The binder in these notes covers a small helical patch on the mercuric resistance operon regulatory protein (MerR) from Gammaproteobacteria, a bacterial regulator that switches on mercury resistance genes. The patch is mixed in character. Its middle is greasy and includes an aromatic ring, positively charged arginines line one side, and a short loop with a small polar residue nearby borders the other. A good partner therefore needs both nonpolar side chains and well-placed polar or acidic ones.

All structures and binding outcomes here are computed; none has been measured in a laboratory.

Target sequence: MHYTISEAGRRAGCPAVTIRYYERIGLLPQPARGTNGYRYYTGADVERLAFVVRARELGFGLSDIGELLALAAHHDQPCQAVDEKIAGQLAAVRERIEQLTALQARLERLQAACNGRHPIDQCGILAALSPEATTAGQ
Starting binder, an 84-residue minibinder: MSREELIPAFFEHLLRAYLRRAAELGGPNDEMNRAFADVLDAFFDFAKSGSEADYRRVMRLLDELGDEADVRAMARLVRNYYNQ

Modelled complex:
């Protein structure tokens, strides 16, 4: 089955301009051309493109994706290198979750301290956020 | 700014502009895909040559895409790189 760039893009979830970009930077091979001069993509090309799209969605950089593609091309290779790339990305996600969790806890404590039942000049949240107002709002 | 920094920065703006245009049109069409491909090709020609002719071509094609923040950002990147 052969696809145009637009058909390959729809199947892989990738804009046509992005496919062209990946080809220009060497992440993807140049596709075959038809008699009309247009690019043709095979099912294997679409699968490779879909892999790249999914890896980008998981936050991998293009250099890492190129390495993952090279590893996937050698079926007898050990999976340790792939595991290391995944572990690195998982660690980054966990760090971000921790940061957002801490932010949530701080906001919940501030909300609980004031509860919005006072005139704004008596609001403990605003006093805690204002260096000069902190001394006035003790 | 190096060529290696310019290329991804330019493409991120190009992609954002492309996606906005596709959303406005209810999906990409052949005319849109050709216009954005022409910009991308002109940009790579400019990044390779650094010539005034290639600079003018990419700037003209960016102007033809329309006036919006990502297009202005792409034009700024190209202009600053050309003039450094």

In the starting model, two binder helices lie on the patch. From helix 1, Ile7 and Phe11 pack on the target's Tyr21, and Phe11 also covers Val17 and Thr18. Leu14 rests on Val17, Leu15 on Pro15, and Tyr18 on both Pro15 and Val17. From helix 2, Asn33 hydrogen-bonds to Ser6, Leu40 packs on Arg20 and Tyr21, and Phe44 packs on Tyr21, Arg24 and Ile25. Asp41 forms salt bridges with Arg20 and Arg24.

Each mutant below is compared with the working design, meaning the best one so far. A change is kept only if the mutant is predicted to bind better.

Mutant 1: F11L, helix 1

Model output for F11L: impaired binding to the target. The working design keeps Phe11, whose ring packs on the target's Val17, Thr18 and Tyr21. With leucine, the model finds no dependable placement for the binder, so the new contacts cannot be read. A likely reason for the loss is that leucine is nonpolar but has no aromatic ring to set against Tyr21.

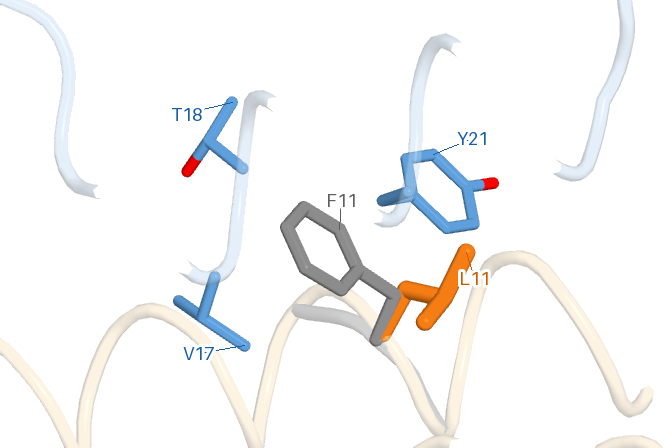
F11L, with the old side chain in gray, the new one in orange and the target's Val17, Thr18 and Tyr21 in blue, the mutant laid onto the earlier design's pose. Throughout, dashed lines are the polar contacts of just the one model drawn; the text follows the consensus of the predictions, so the two can differ.

Mutant 2: F44R, helix 2

For binding to the target, F44R is predicted to be detrimental, and Phe44 stays. In the working design it packs on the target's Tyr21, Arg24 and Ile25. The arginine mutant has no pose reliable enough to show what replaces those contacts. The change probably costs nonpolar, aromatic surface, and it also brings a positive charge to a place where the target already has Arg24.

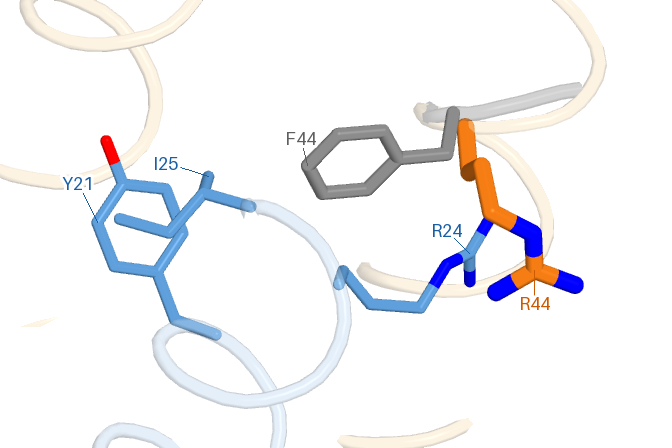
F44R beside the target's Tyr21, Arg24 and Ile25, the mutant laid onto the earlier design's pose.

Mutant 3: L14Y, helix 1

The complex between the target and the L14Y variant is predicted to bind less tightly than the working design, which is left unchanged. Leu14 packs on the target's Val17, one nonpolar side chain against another. The model is unsure where the tyrosine mutant sits, so its contacts are unknown. Tyrosine is much bulkier than leucine, and size may be the problem.

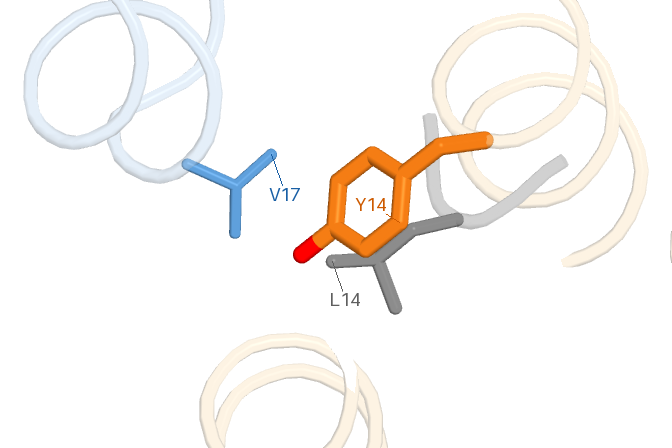
L14Y, with the target's Val17.

Mutant 4: L15V, helix 1

Model output for L15V: impaired binding to the target. Leu15 is retained. It packs on the target's Pro15, at the loop edge of the patch. Valine is also nonpolar but shorter, so it may not cover the proline as well. That remains a guess, because the predicted position of this mutant is too uncertain to show its contacts.

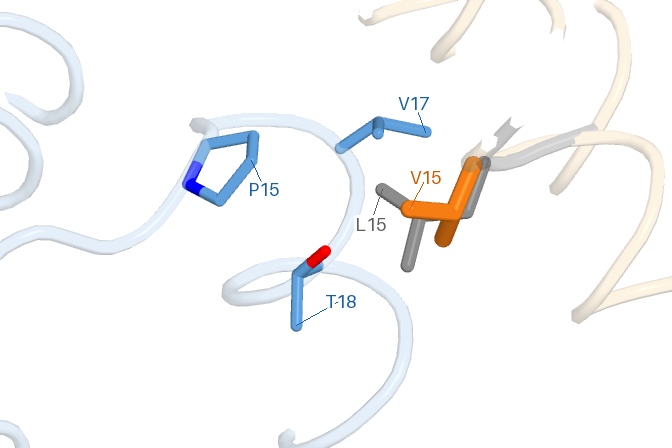
L15V, with the target's Pro15, Val17 and Thr18.

Mutant 5: L14F, helix 1

For binding to the target, L14F is predicted to be detrimental, so the working design still carries Leu14 against the target's Val17. Phenylalanine lacks tyrosine's hydroxyl, yet it fares worse than leucine too. This fits the idea that bulk, more than polarity, is the difficulty here. Again, the mutant's pose is too doubtful to confirm it.

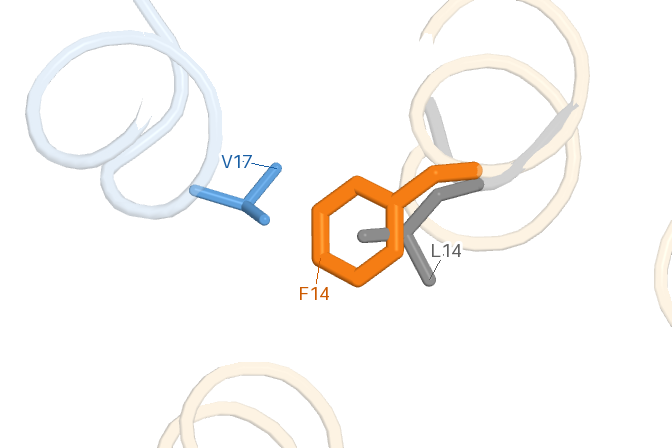
L14F beside the target's Val17, the mutant laid onto the earlier design's pose.

Mutant 6: P28E, loop between the helices

The complex between the target and the P28E variant is predicted to bind far more tightly than the working design, and Glu28 is carried forward. Pro28 has no steady contact with the target. Glu28 makes only a light, marginal contact with the target's Ser6 and Ala16. So slight a contact does not explain so large a gain, and the cause stays open. The lesson is that a loop residue at the rim can matter more than its contacts suggest.

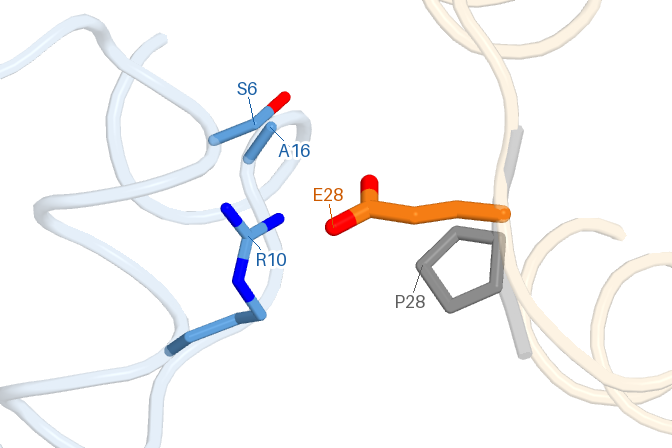
P28E, with the target's Ser6, Arg10 and Ala16.

Mutant 7: F44Q, helix 2

Model output for F44Q: strongly impaired binding to the target. Phe44 is kept, still packed on the target's Tyr21, Arg24 and Ile25. Glutamine is polar but uncharged, so charge repulsion cannot account for this result. The shared feature of F44R and F44Q is the loss of a nonpolar aromatic side chain, which is the likelier reason. The model offers no trustworthy pose for this mutant.

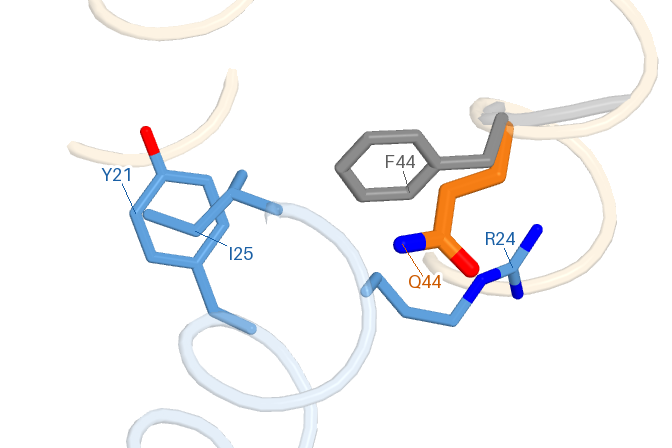
F44Q beside the target's Tyr21, Arg24 and Ile25, the mutant laid onto the earlier design's pose.

Mutant 8: F11L again, helix 1

For binding to the target, F11L is predicted to be highly detrimental in the design that now carries Glu28. The working design therefore keeps Phe11 on the target's Val17, Thr18 and Tyr21. The same change was also unfavorable before Glu28 was present, so the preference for phenylalanine over leucine holds in both settings. The missing ring remains the plausible reason, though the leucine mutant's placement is once more unclear.

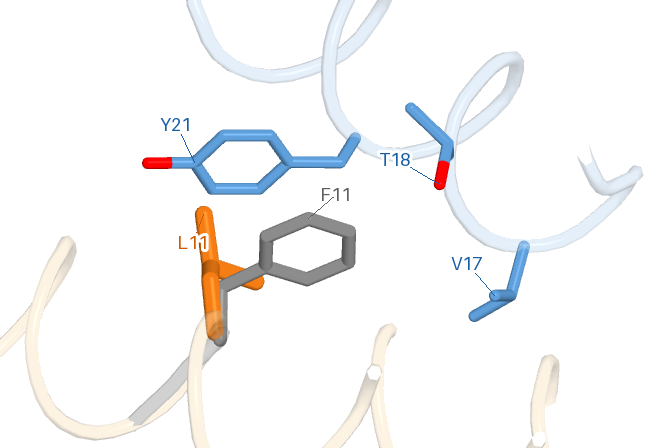
F11L in the design carrying Glu28, with the target's Val17, Thr18 and Tyr21, the mutant laid onto the earlier design's pose.

Mutant 9: N33E, helix 2

The complex between the target and the N33E variant is predicted to bind more tightly than the working design, and Glu33 joins Glu28 in it. Since P28E, Asn33 has been only grazing the target's Ser6 and Ala16. Glu33 makes a hydrogen bond to Ser6. Glutamate is longer than asparagine and carries a negative charge, so it may reach this polar residue more effectively.

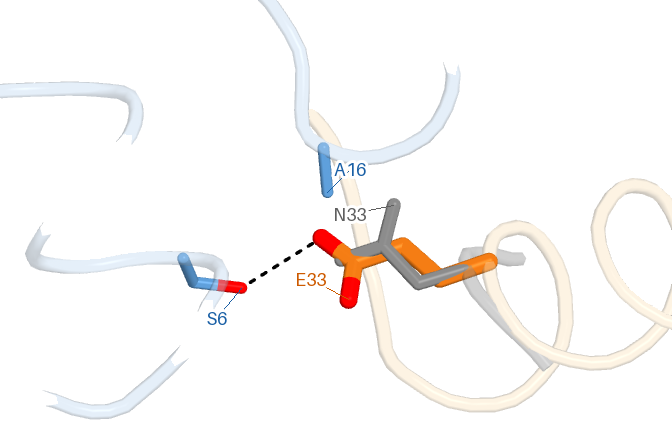
N33E, with the target's Ser6 and Ala16.

Mutant 10: A37L, helix 2

Model output for A37L: improved binding to the target. Leu37 is carried forward. Ala37 packs only on the target's Arg20, whereas Leu37 packs on Ile5, Ala16, Val17 and Arg20. Nearby, Leu14 packs on Val17 and Glu33 on Ser6 and Ala16, contacts not listed for the previous design. The simplest reading is that a larger nonpolar side chain covers more of this greasy surface.

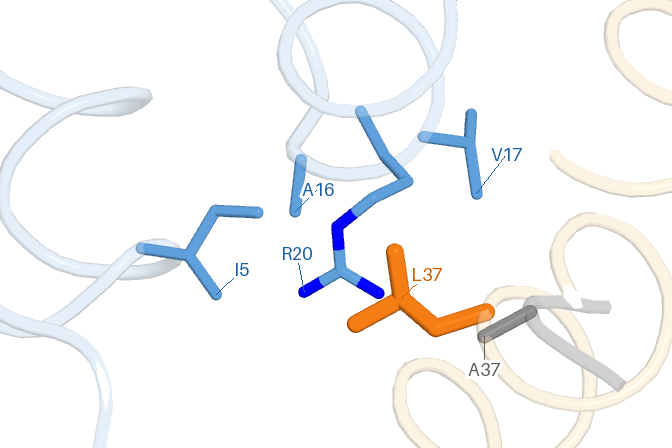
A37L, with the target's Ile5, Ala16, Val17 and Arg20.

Mutant 11: L15Y, helix 1

For binding to the target, L15Y is predicted to be neutral, and the working design keeps Leu15. By now Leu15 has only slight contact with the target's Pro15, Val17 and Thr18. Tyr15 packs more firmly on Pro15, but no predicted gain follows. One firmer contact at the edge of the patch is not enough, by itself, to improve the design.

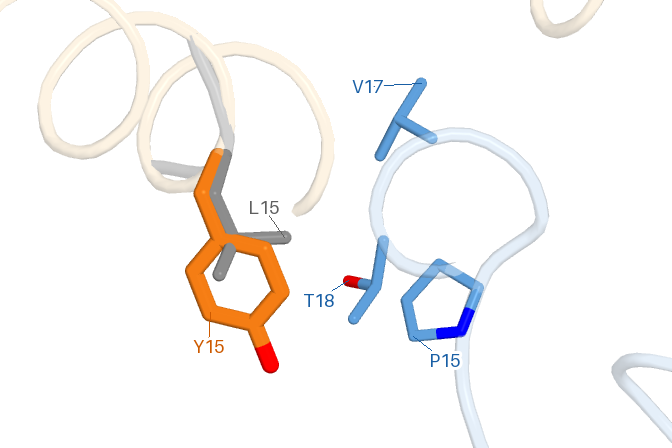
L15Y, with the target's Pro15, Val17 and Thr18.

Mutant 12: Y18F, helix 1

The complex between the target and the Y18F variant is predicted to bind less tightly than the working design, so Tyr18 stays. Both side chains pack on the target's Pro15 and Val17, and the listed contacts do not explain the difference. The change removes only a hydroxyl group, so that polar group probably helps in some way the contacts do not reveal.

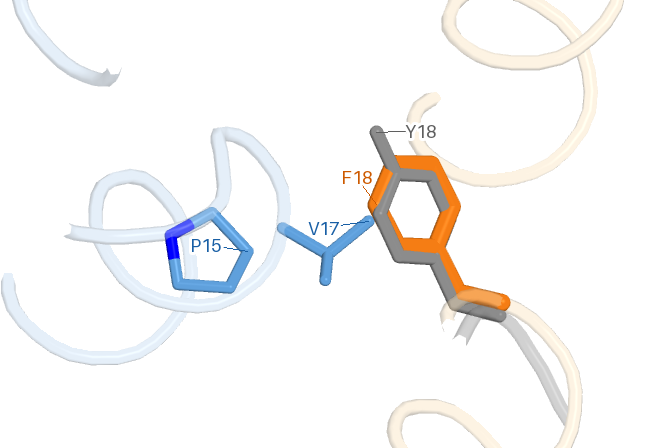
Y18F, with the target's Pro15 and Val17.

Mutant 13: L37K, helix 2

Model output for L37K: strongly impaired binding to the target. The working design holds on to Leu37, packed on the target's Ile5, Ala16, Val17 and Arg20. Lysine puts a positive charge among nonpolar residues and near an arginine, a poor match on both counts and a likely reason for the loss. No settled pose is available to show where the lysine goes.

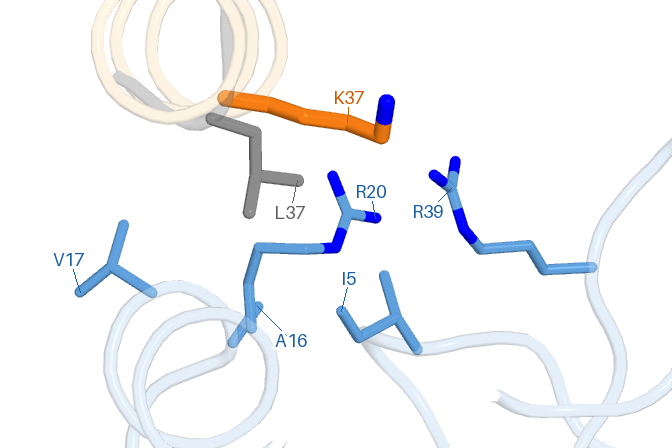
L37K beside the target's Ile5, Ala16, Val17, Arg20 and Arg39, the mutant laid onto the earlier design's pose.

Mutant 14: L19Y, helix 1

For binding to the target, L19Y is predicted to be neutral, and Leu19 remains. Leu19 sits at the margin, in faint contact with the target's Pro15. Tyr19 packs on that proline more fully, yet the prediction does not move. As with L15Y, extra aromatic contact with Pro15 appears to bring little.

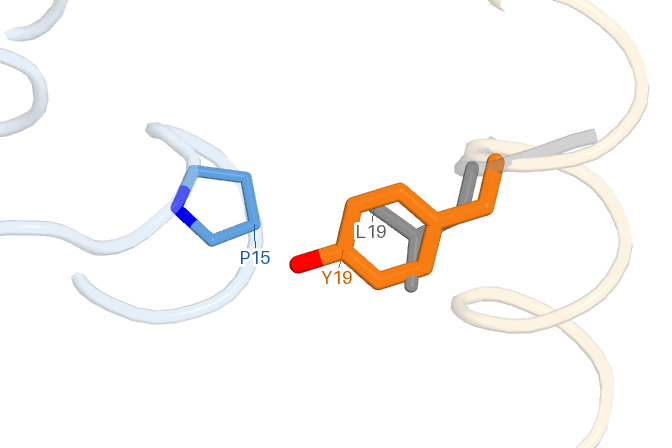
L19Y, with the target's Pro15.

Mutant 15: P8Q, helix 1

The complex between the target and the P8Q variant is predicted to bind about as tightly as the working design, which keeps Pro8. Proline and glutamine alike make only a weak contact with the target's Tyr21. Next door, Ile7 loses its packing on Tyr21 in the mutant, but the overall prediction hardly changes. That contact, lost on its own, seems to be tolerated.

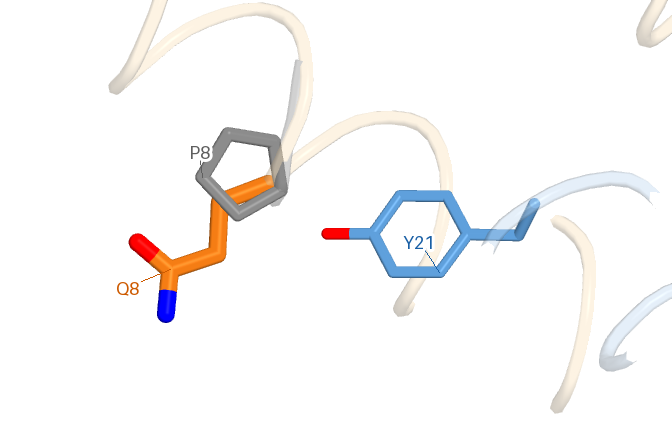
P8Q, with the target's Tyr21.

Mutant 16: L40V, helix 2

Model output for L40V: essentially unaltered binding to the target. Leu40 stays in the working design, where it packs on the target's Arg20 and Tyr21. The shorter Val40 still packs on Arg20 but no longer on Tyr21. Both residues are nonpolar, which may be why the trim is tolerated.

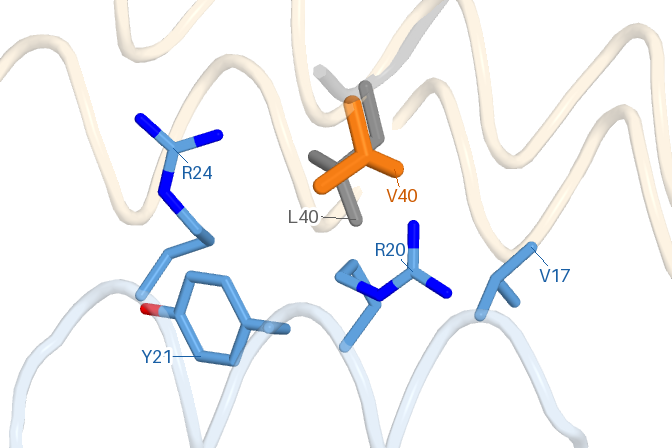
L40V, with the target's Val17, Arg20, Tyr21 and Arg24.

Mutant 17: L40Y, helix 2

For binding to the target, L40Y is predicted to be highly detrimental, and Leu40 is kept. Tyr40 itself gains a contact, packing on the target's Arg24 as well as Arg20 and Tyr21. Its neighbors pay for it: Ile7 and Phe44 lose their packing on Tyr21, and Phe44 also loses Ile25. The larger side chain probably disturbs the packing around it.

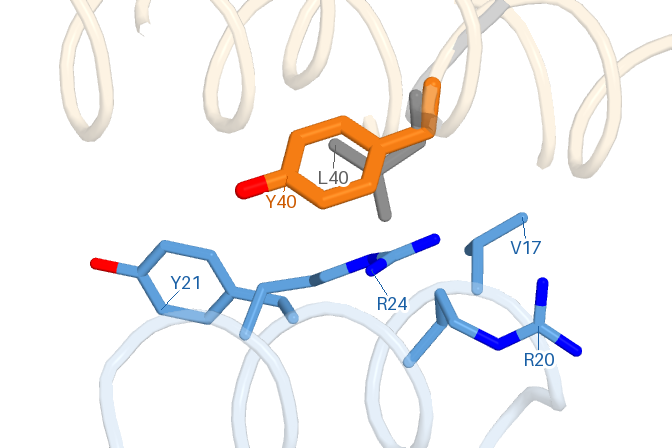
L40Y, with the target's Val17, Arg20, Tyr21 and Arg24.

Mutant 18: L37Y, helix 2

The complex between the target and the L37Y variant is predicted to bind less tightly than the working design, so Leu37 stays. Tyr37 still packs on the target's Val17 and Arg20 but loses Ile5 and Ala16. Leu14 also loses its packing on Val17, and Glu33 its packing on Ser6 and Ala16. Tyrosine's size and shape seem to suit this spot less well than leucine's.

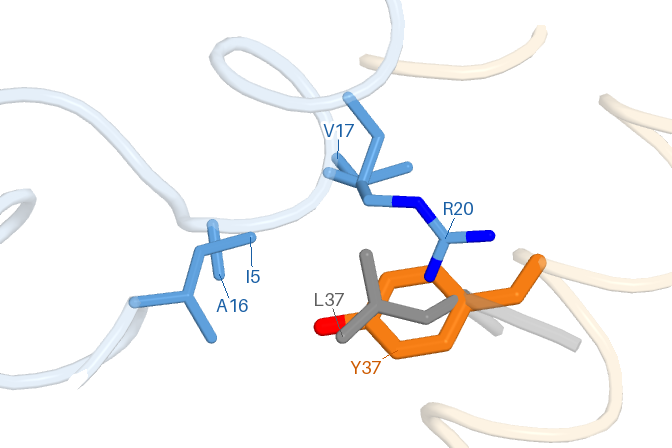
L37Y, with the target's Ile5, Ala16, Val17 and Arg20.

Mutant 19: F11V, helix 1

Model output for F11V: impaired binding to the target. The working design keeps Phe11. Val11 still packs on the target's Tyr21 but gives up Val17 and Thr18, and Ile7 loses its own packing on Tyr21. Valine is smaller and has no ring, so it probably covers too little of the surface.

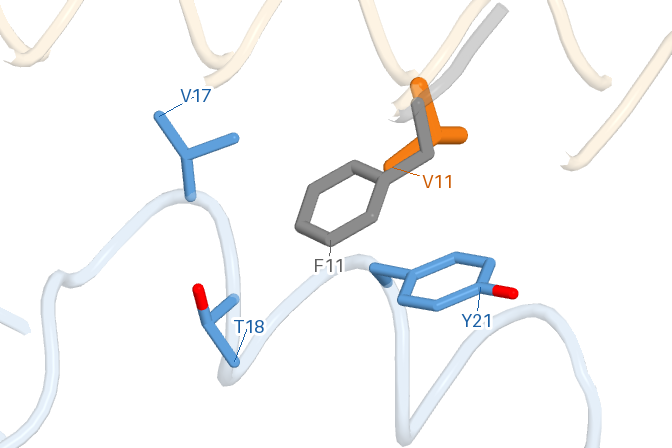
F11V, with the target's Val17, Thr18 and Tyr21.

The final design

The best design overall is the one carrying P28E, N33E and A37L. It is predicted to bind far better than the starting binder, and the model is confident of its interface.

Final binder sequence: MSREELIPAFFEHLLRAYLRRAAELGGENDEMERAFLDVLDAFFDFAKSGSEADYRRVMRLLDELGDEADVRAMARLVRNYYNQ

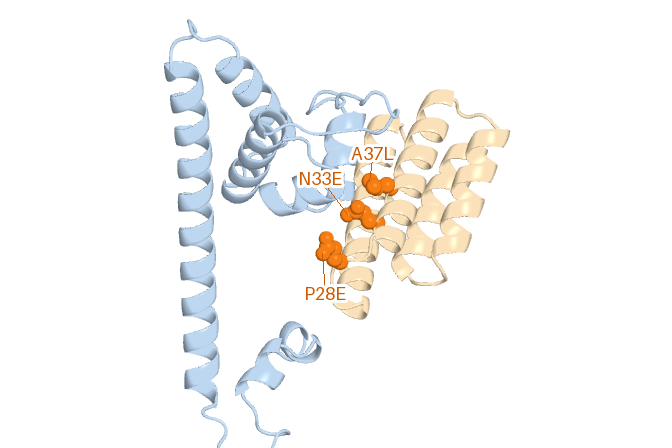
The whole final complex, with the target in pale blue, the binder in pale orange and the side chains that differ from the start as orange spheres.

What this target wants from a binder

The predictions favor a nonpolar core with acidic residues around it. At position 11, they favor phenylalanine, which spans the target's Val17, Thr18 and Tyr21; leucine and valine both fare worse. At position 44, they favor phenylalanine on Tyr21, Arg24 and Ile25, and disfavor arginine and glutamine.

Leucine suits position 37, against Ile5, Ala16, Val17 and Arg20. Alanine covers less, tyrosine loses contacts, and lysine is strongly disfavored. Position 14, on Val17, prefers leucine to either larger aromatic residue. Position 40 accepts leucine or valine beside Arg20 but not tyrosine. Tyrosine at position 18 is favored over phenylalanine, for reasons the contacts leave unclear.

For polar partners, glutamate at position 33 suits Ser6. Glutamate at position 28 comes with a large predicted gain that its faint contacts do not explain. Asp41 and Asp45 form salt bridges with the target's arginines, Asp41 with Arg20 and Arg24, and Asp45 with Arg24. Opposite charges make both sensible to keep, though neither was varied.

The edge near Pro15 is more forgiving. Tyrosine at position 15 or 19 changes little, although valine at 15 was unfavorable in the starting design. The main things to avoid are polar or positively charged side chains in the greasy core, and bulky ones where they displace their neighbors' contacts.